Designing an antibody against a Chloroflexota nucleotidyltransferase domain

How does an antibody grip a surface where charged side chains sit among prolines, phenylalanines and stretches of exposed backbone? Covering the oily groups releases water, but any polar group buried along with them needs a new partner. That is the problem posed by this site on a polymerase beta nucleotidyltransferase domain-containing protein from Chloroflexota.

Target sequence: MLENFADFPSAEQLEPLARKFGLRLIVLFGSTARGVMNRESDIDLGVLSEKPLSLVQRRRLWSALSAFFPADVDLTMLDHADPLVSYQVASEGVILFETIPFAWETWKSYAVRRYWDTHKFRESQSAYLTRRAEELRHVALE

Starting antibody Fv: VH: DVQLQESGPSLVKPSQTLSLTCSVTGDSVTSGGWSWIRKFPGNRLEYMGFVLFFGKPYYNPSLKSRISITRDTSKNQYYLDLNSVTTEDTATYYCANTSRHYWGQGTLVTVSA VL: DIVLTQSPATLSVTPGNSVSLSCRASQSIDSLLHWYQQKSHESPRLLIKYVNESLSGIPSRFSGSGSGTDFTLSINSVETEDFGMYFCQQVDEMPYTFGGGTKLEIK

Modelled complex:
């Protein structure tokens, strides 16, 4: 529901486009969703589709969405977003359109859980790279 | 309840600019798209355009060189300006939010010398 | 622009009978089609959105069907209050064009 952004398109206005492209969600995120907006800021939109969109369909979707926004649209396909991007969207996103009630809440839960499931790997990799850098410094002094 | 009301002249001379106002009560002109649609003699309907985020317009390409749709958020109004009118612009003009299914009552504008 | 062709242009019917109004699109619009009613001296009224989704308060005698390029509005057991103009509108691509209308009148 678009309650915090009076100038953005309503769910009803986005509905024809969402039906045309088979979208389940259209989510605003990034600096605009955080309330840090100026006329030069890109509009970050995440979309979740029922079926994968071809490259042609994505370009057509981007073009159609751009008609509703004052700045360049930066389109993120949520079906293929990595866990970090998905978590960002879940954490700061403002829902503009959802096909059925609670589709957004359901997707957010998935994105958060997926982030936590992969979190240990990211911490282990960071610890390894830190230790490796320290090892290399020690070797160079020898 | 949401109400839309068109106002402006009922008679405009050819080559002049047709200017109409839509006054909105019960909702904000900043929420969603606000449209102009006209109905010609003979019952043909034409979607003219709308205004959206930060007042960004969409115009029917058939009108894009002549049409301007703007808004004033402080008065909760939006406007139609149609330049260089001819007798073929004679129509009933409606303001509307078609996404939320609201229509004004319409105002007939006749273009004649 | 997507052209919508409505037929017949005029449809005369005795109240109590059922009718079907046709709308044909110049290209596939999937199910992105709306139906409006406009009675004399009134603004257009949305009856059915997306082919077959009736608005709240619309009598059940109105129903819609079709997909792609061929669409139908059906009125089961026409009542005297149903006479007027009927328009289809596509919402597949802007500008959201309308059909030429079908006039429903008393026979």
């Amino acid at each position: 529901m678009l309650e915090n952004f009076a100038d953005f398109p309503s769910a009803e206005q986005l509905e024809p486009l969402a039906r045309k492209f088979g979208l389940r969600l259209i989510v605003l995120f990034g600096s605009t969703a955080r309330g840090v907006m100026n006329r030069e800021s890109d509009i970050d939109l995440g979309v979740l589709s029922e079926k994968p969109l071809s490259l042609v369909q994505r370009r057509r979707l981007w073009s159609a969405l751009s008609a509703f926004f004052p700045a360049d649209v930066d389109l993120t396909m949520l079906d293929h977003a990595d866990p970090l991007v998905s978590y960002q969207v879940a954490s700061e996103g403002v829902i503009l359109f959802e096909t059925i009630p609670f589709a957004w809440e359901t997707w957010k839960s998935y994105a958060v859980r997926r982030y936590w499931d992969t979190h240990k790997f990211r911490e282990s990799q960071s610890a390894y790279l830190t230790r490796r850098a320290e090892e290399l410094r020690h070797v160079a002094l020898e | 309840d949401v109400q839309l009301q068109e106002s402006g002249p009922s008679l405009v001379k050819p080559s002049q600019t047709l200017s109409l106002t839509c006054s909105v009560t019960g909702d904000s002109v900043t929420s969603g798209g606000w449209s102009w649609i006209r109905k010609f003699p003979g019952n043909r309907l034409e979607y003219m355009g709308f205004v959206l985020f930060f007042g960004k317009p969409y115009y029917n390409p058939s009108l894009k060189s002549r049409i301007s749709i703007t808004r004033d958020t402080s008065k909760n109004q939006y406007y139609l300006d149609l330049n260089s009118v001819t007798t073929e612009d004679t129509a009933t003009y409606y303001c509307a939010n078609t996404s939320r299914h609201y229509w004004g009552q319409g105002t007939l504008v006749t273009v004649s010398a | 622009d997507i052209v919508l062709t409505q037929s017949p242009a005029t449809l005369s019917v005795t109240p109590g009978n059922s009718v079907s109004l046709s709308c044909r699109a110049s290209q596939s619009i999937d199910s992105l089609l709306h139906w409006y009613q406009q009675k004399s001296h009134e603004s257009p009224r949305l009856l059915i959105k997306y082919v077959n989704e009736s608005l709240s308060g619309i009598p059940s005698r109105f129903s819609g069907s079709g997909s792609g390029t061929d669409f139908t509005l059906s009125i089961n057991s026409v009542e005297t209050e149903d006479f007027g103009m009927y328009f289809c509108q596509q919402v597949d691509e802007m500008p959201y064009t309308f059909g030429g209308g079908t006039k429903l009148e008393i026979k």

All structures and binding outcomes here are computer predictions, not measurements. HC and LC mark the antibody's heavy and light chains, each numbered sequentially, and residues without a chain label belong to the target. Each round mutates the baseline, the best design so far.

1. Problem: What do HC Gly32Glu, HC Ser99Gly, LC Tyr50Val and LC Tyr96Asp do together? Solution: Predicted affinity falls sharply, so the baseline stands. LC Tyr50 normally lies across the target's helical Glu15, Pro16 and Arg19, while HC Ser99 meets Glu12 and Gln13. Shrinking both probably sacrifices packing, but the variant has no reliable bound structure to confirm this.

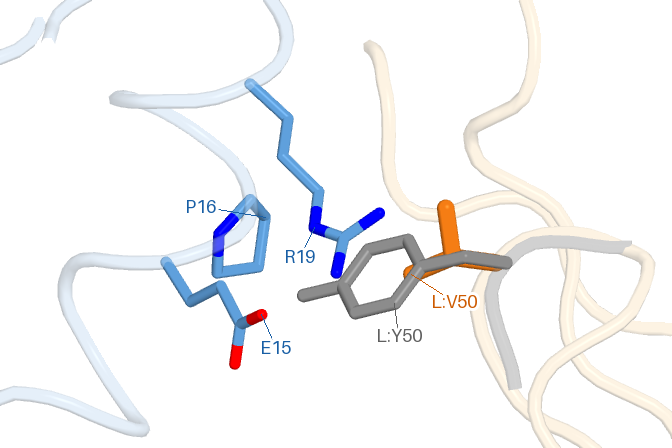
LC Tyr50Val is overlaid on the earlier pose near Glu15, Pro16 and Arg19, with the old side chain gray, the new one orange and target residues blue. Each close-up shows one of several predicted models, with close polar atoms joined by dashes; the text goes by what most predictions agree on, which may be fewer bonds.

2. Problem: How about HC Phe54Val, HC Lys56Val, HC Arg100Thr and LC Glu53Gln? Solution: The calculation strongly disfavors this set and cannot place it with confidence. Valine cannot reproduce the hydrogen bonds from HC Lys56 to the backbone of Ser66 and Phe69, and glutamine lacks the charge that pairs LC Glu53 with Arg19. Either loss could contribute.

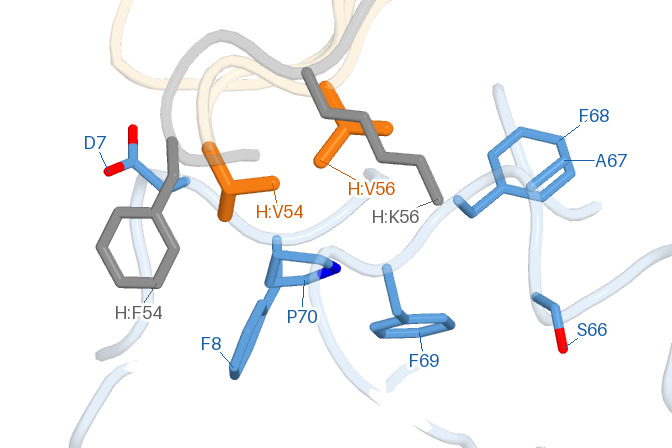
HC Phe54Val and HC Lys56Val are overlaid on the earlier pose near Ser66, Phe69 and Pro70.

3. Problem: What follows from HC Phe54Arg, HC Arg100Lys, LC Ser31Thr and LC Met94Leu? Solution: The variant is predicted to bind more tightly and becomes the baseline. HC Arg54 only grazes Asn38 and Pro70, whereas phenylalanine rested against Pro70. LC Leu94 keeps the Phe68 contact, and the other two positions engage little or nothing. These contacts do not explain the gain.

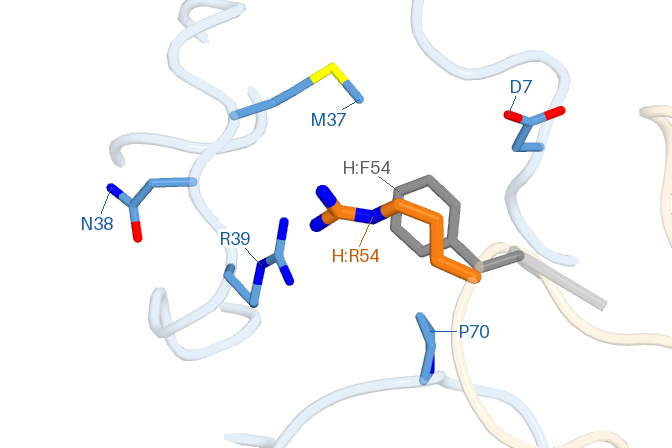
HC Phe54Arg is shown with Met37, Asn38 and Pro70.

4. Problem: How do HC Phe50Leu, LC Leu32Gly, LC Tyr50Asn and LC Val91Ile fare? Solution: They are predicted to weaken binding greatly, and no dependable pose emerges. In the baseline, all three light-chain positions touch Pro16, and HC Phe50 meets Phe68. Removing two rings and a leucine side chain plausibly leaves these nonpolar patches poorly covered.

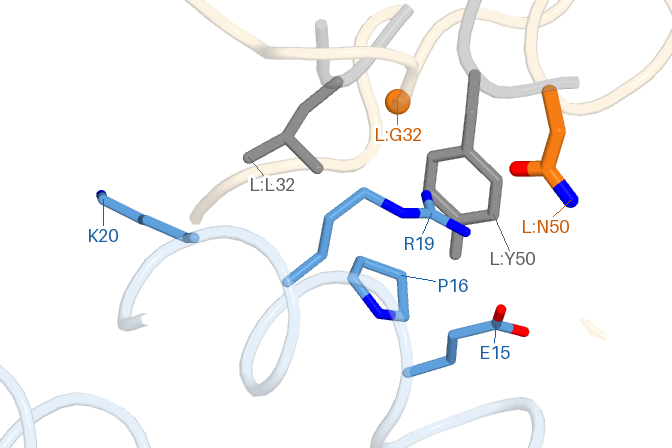
LC Tyr50Asn and LC Leu32Gly appear with Glu15, Pro16, Arg19 and Lys20.

5. Problem: What does HC Tyr58Asn do alone? Solution: Predicted affinity rises, and the mutation joins the baseline. This CDR-H2 tyrosine has no lasting target contact, and asparagine merely brushes Ala67. A smaller polar residue may fit the rim better, though so faint a contact is little explanation.

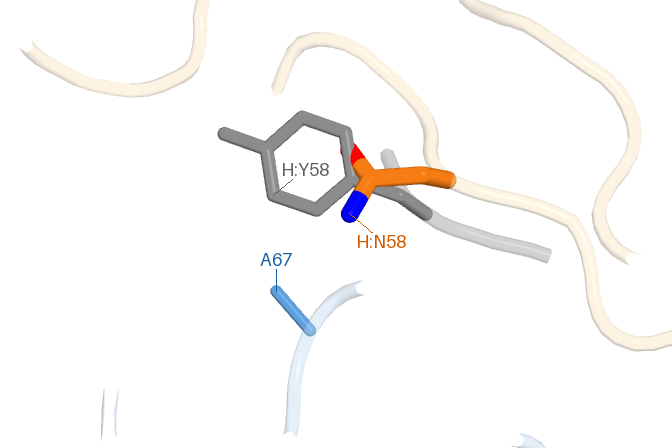
HC Tyr58Asn is shown beside Ala67.

6. Problem: What comes of HC Gly33Glu, HC Arg54Ala, HC Asn58Leu and LC Tyr50Trp? Solution: The predicted effect is strongly negative. Tryptophan retains tyrosine's partners, and HC Ala54 touches Asp7 where arginine touched Met37. However, HC Glu33 loses glycine's backbone hydrogen bond to Gln13, and both HC Phe50 and LC Leu94 part from Phe68, suggesting a wider disturbance.

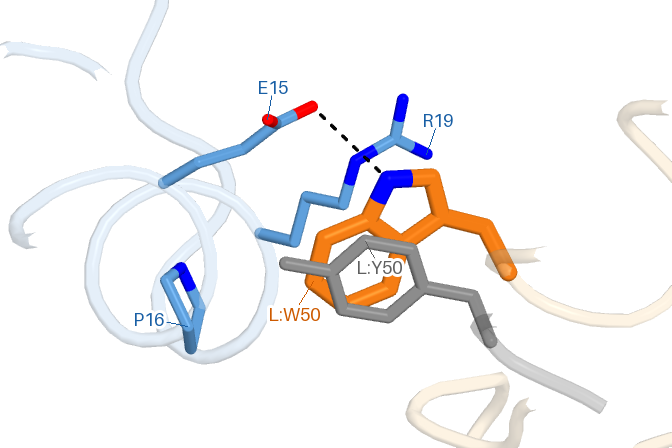
LC Tyr50Trp is shown with Glu15, Pro16 and Arg19.

7. Problem: What about HC Gly33Thr by itself? Solution: It is predicted to bind more weakly. Threonine contacts Gln13 and hydrogen-bonds to it, but the bond from the antibody's backbone is gone. That original geometry in CDR-H1 seems worth more than an added side chain.

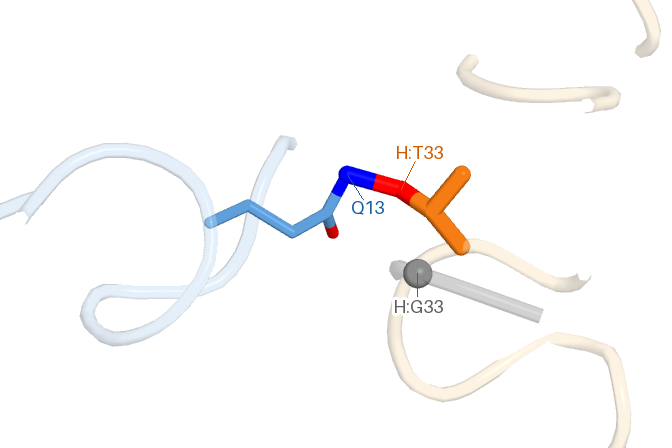
HC Gly33Thr is shown beside Gln13.

8. Problem: What is the effect of HC Leu52Val? Solution: Predicted affinity is essentially unchanged, so leucine stays. The shorter side chain leans on Pro9 instead of Phe68, apparently an even trade of nonpolar contacts.

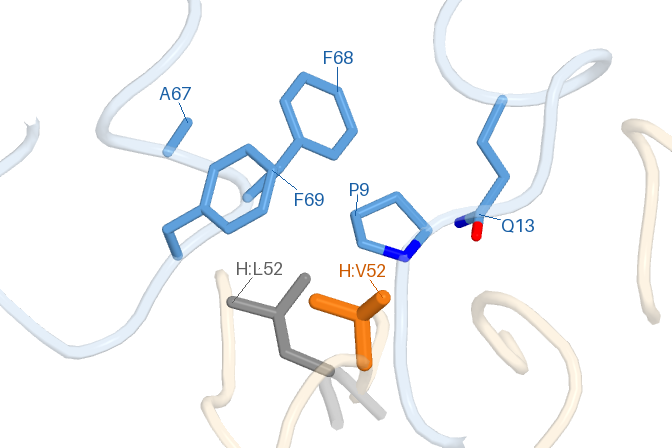
HC Leu52Val appears with Pro9 and Phe68.

9. Problem: Where do HC Gly33Thr, HC Phe53His, HC Lys100Arg and LC Tyr50His lead? Solution: Predicted affinity drops steeply, leaving the bound arrangement uncertain. The threonine is already disfavored alone. Smaller, more polar histidines may also cover less of Asp7, the partner of HC Phe53, and of the helix beneath LC Tyr50.

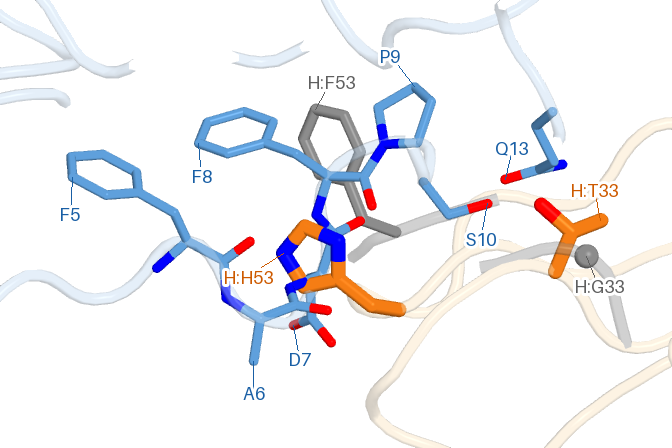
HC Phe53His and HC Gly33Thr are overlaid on the earlier pose near Asp7, Phe8 and Gln13.

10. Problem: How do HC Ser31Asn, HC Leu52Val, HC Gly55Asp and HC Ser99Ala fare? Solution: They are predicted to strengthen binding, and all enter the baseline. HC Val52 now spans Pro9 and Phe68, while HC Ala99 keeps Glu12 and Gln13. HC Asn31 skims Phe8, and HC Asp55 has no stable partner. Nearby, HC Thr30 gains contact with Asp7, HC Phe53 with Ile43, and HC Arg54 with Pro70. The loops may seat better, though no single mutation can take the credit.

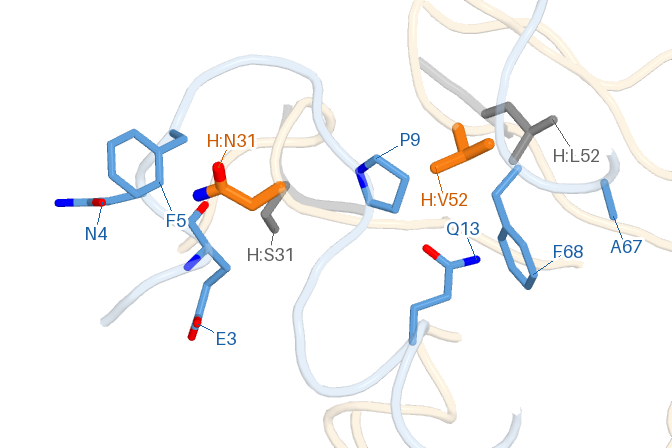
HC Leu52Val and HC Ser31Asn appear with Phe5, Pro9 and Phe68.

11. Problem: What happens with HC Phe53Tyr, HC Asn58Gly, LC Tyr50Phe and LC Glu53Tyr? Solution: The variant is predicted to bind far more weakly and yields no trustworthy pose. HC Phe53 now nestles among Asp7, Phe8, Pro9, Ile43, Phe69 and Pro70, a mostly nonpolar pocket that may not accept a hydroxyl. LC Glu53Tyr also removes the countercharge for Arg19.

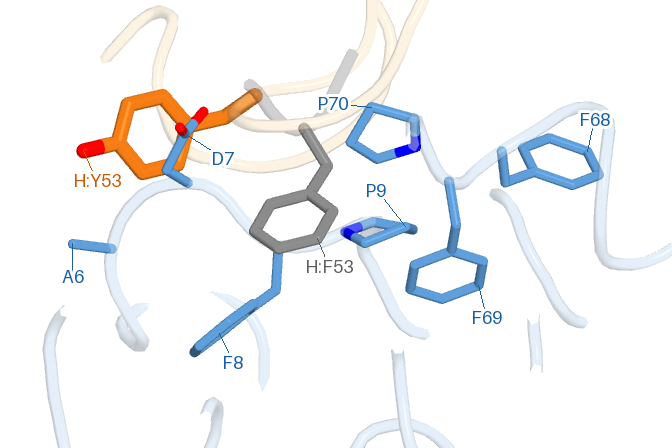
HC Phe53Tyr is overlaid on the earlier pose near Phe8, Pro9, Phe69 and Pro70.

12. Problem: What does HC Arg54Met do alone? Solution: The predicted effect is neutral, and arginine stays. Methionine preserves the backbone hydrogen bond to Asp7 and the Pro70 contact, and adds Met37, Asn38 and Arg39. Meanwhile HC Phe53 loses Ile43, which may offset the extra packing.

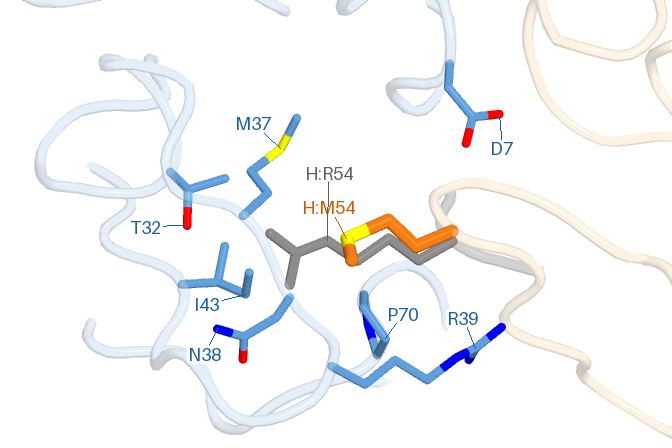
HC Arg54Met is shown with Asp7, Met37, Asn38, Arg39 and Pro70.

13. Problem: How about HC Gly33Tyr, HC Phe50Trp, HC Lys100Arg and LC Leu32Ile? Solution: The calculation disfavors them. HC Tyr33 keeps the Gln13 bond and adds others to the backbone of Asp7 and Phe68, and HC Arg100 forms a salt bridge with Glu12. Yet HC Val52 loses Pro9 and Phe68, both now touched by the tyrosine, and LC Ile32 trades Lys20 for Pro16 and Arg19. The new contacts may displace better ones.

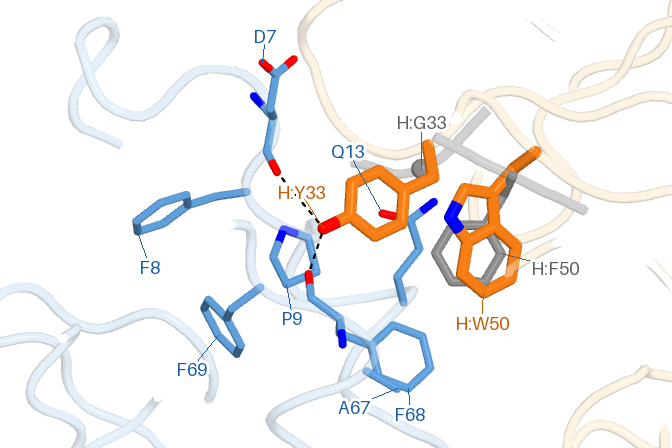
HC Gly33Tyr and HC Phe50Trp appear with Asp7, Pro9, Gln13 and Phe68.

14. Problem: What is the effect of HC Gly32Leu? Solution: Predicted affinity falls. Leucine lies against Asp7, Phe8 and Pro9, but glycine's backbone-to-backbone hydrogen bond with Phe8 disappears. So do the backbone bonds from HC Thr30 to Asp7 and HC Gly33 to Gln13. The added bulk probably pries CDR-H1 out of position.

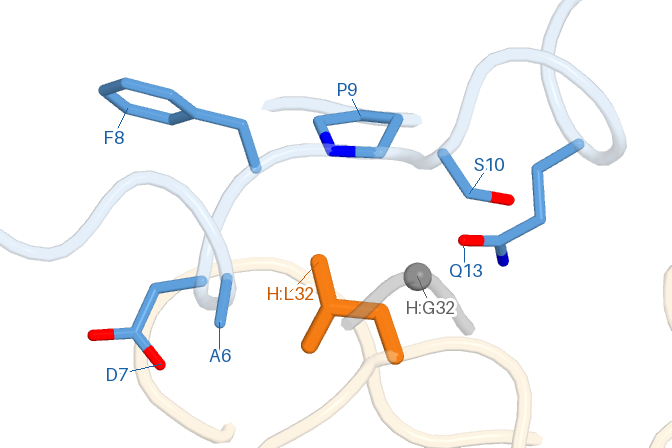
HC Gly32Leu is shown with Asp7, Phe8, Pro9 and Gln13.

15. Problem: What comes of HC Thr30Ser, HC Val52Ala, HC Phe53Arg and HC Arg54Phe? Solution: They are predicted to weaken binding severely. HC Arg53 forms a salt bridge with Asp7 but abandons the nonpolar pocket, and HC Ala52 no longer reaches Pro9 or Phe68. HC Ser30 and HC Phe54 lose their positions' backbone bonds to Asp7. A new ion pair seems poor compensation.

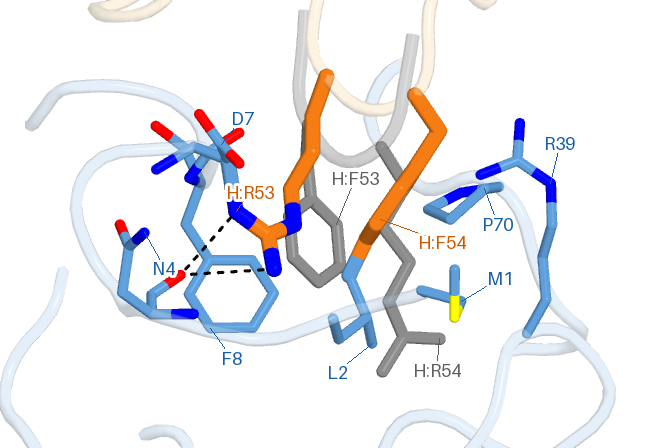
HC Phe53Arg and HC Arg54Phe appear with Leu2, Asp7, Phe8 and Pro70.

16. Problem: Where do HC Val52Leu, HC Arg54Met, HC Asn58Tyr and LC Ser54Arg lead? Solution: The predicted effect is negative. HC Leu52 keeps valine's partners, and LC Arg54 stays clear of the target. HC Met54 loses its position's Asp7 bond, though HC Phe53 and HC Lys56 gain hydrogen bonds. The contacts give no clear verdict, but reversing round 5 is a plausible cost.

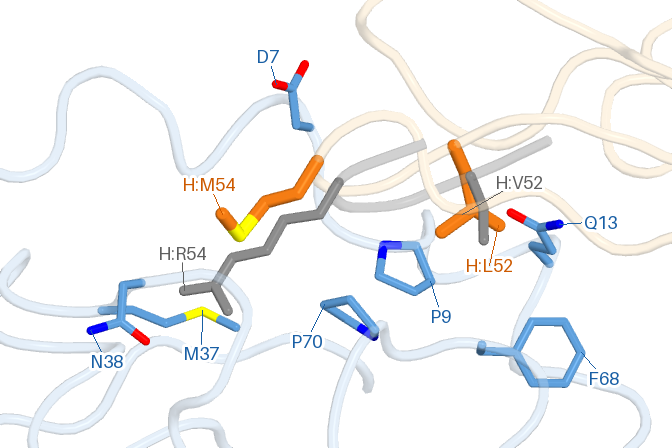
HC Arg54Met and HC Val52Leu appear with Pro9, Met37, Phe68 and Pro70.

17. Problem: What do HC Thr30Ile, HC Phe50Leu, HC Lys56Thr and LC Asp92Tyr do together? Solution: Predicted affinity holds about level, and the baseline stands. HC Ile30 loses the backbone bond to Asp7, HC Leu50 loosens from Phe68, and HC Thr56 adds Pro70. LC Tyr92 gives up the salt bridge to Lys20 but retains the packing and backbone bond. Gains and losses may cancel.

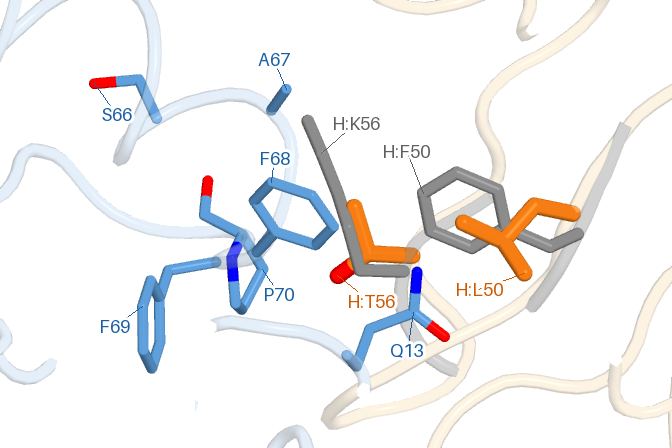
HC Lys56Thr and HC Phe50Leu appear with Gln13, Phe68, Phe69 and Pro70.

The best design comes from round 10 and also carries the mutations of rounds 3 and 5. It is predicted to bind far more tightly than the start, with a confidently modelled interface.

Final antibody Fv: VH: DVQLQESGPSLVKPSQTLSLTCSVTGDSVTNGGWSWIRKFPGNRLEYMGFVVFRDKPNYNPSLKSRISITRDTSKNQYYLDLNSVTTEDTATYYCANTAKHYWGQGTLVTVSA VL: DIVLTQSPATLSVTPGNSVSLSCRASQSIDTLLHWYQQKSHESPRLLIKYVNESLSGIPSRFSGSGSGTDFTLSINSVETEDFGMYFCQQVDELPYTFGGGTKLEIK

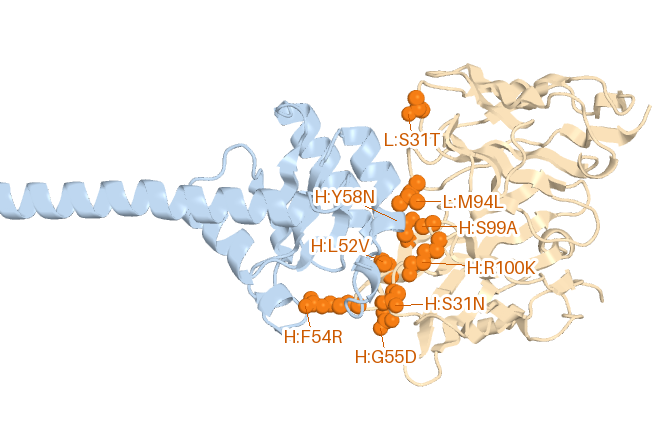
The final complex shows the target in pale blue and the antibody in pale orange, with side chains that differ from the start as orange spheres.

What does this target want? The predictions favor a close-fitting CDR-H1, with HC Gly32 and HC Gly33 offering backbone hydrogen bonds to Phe8 and Gln13. They favor HC Phe53 in the nonpolar pocket, valine or leucine at HC position 52, and oily cover for Phe68 from HC Phe50 and LC Leu94. At the rim, HC Asn58 is preferred to tyrosine, while HC position 54 accepts arginine or methionine.

Along the helix, the favored designs keep LC Tyr50, LC Leu32 and LC Val91 around Pro16 and Lys20, although none is tested alone. They also pair LC Glu53 with Arg19 and HC Arg71 with Asp7, whereas the Lys20 salt bridge appears negotiable. The predictions argue against enlarging the two glycines, making the pocket ring more polar, or stripping packing from the helix.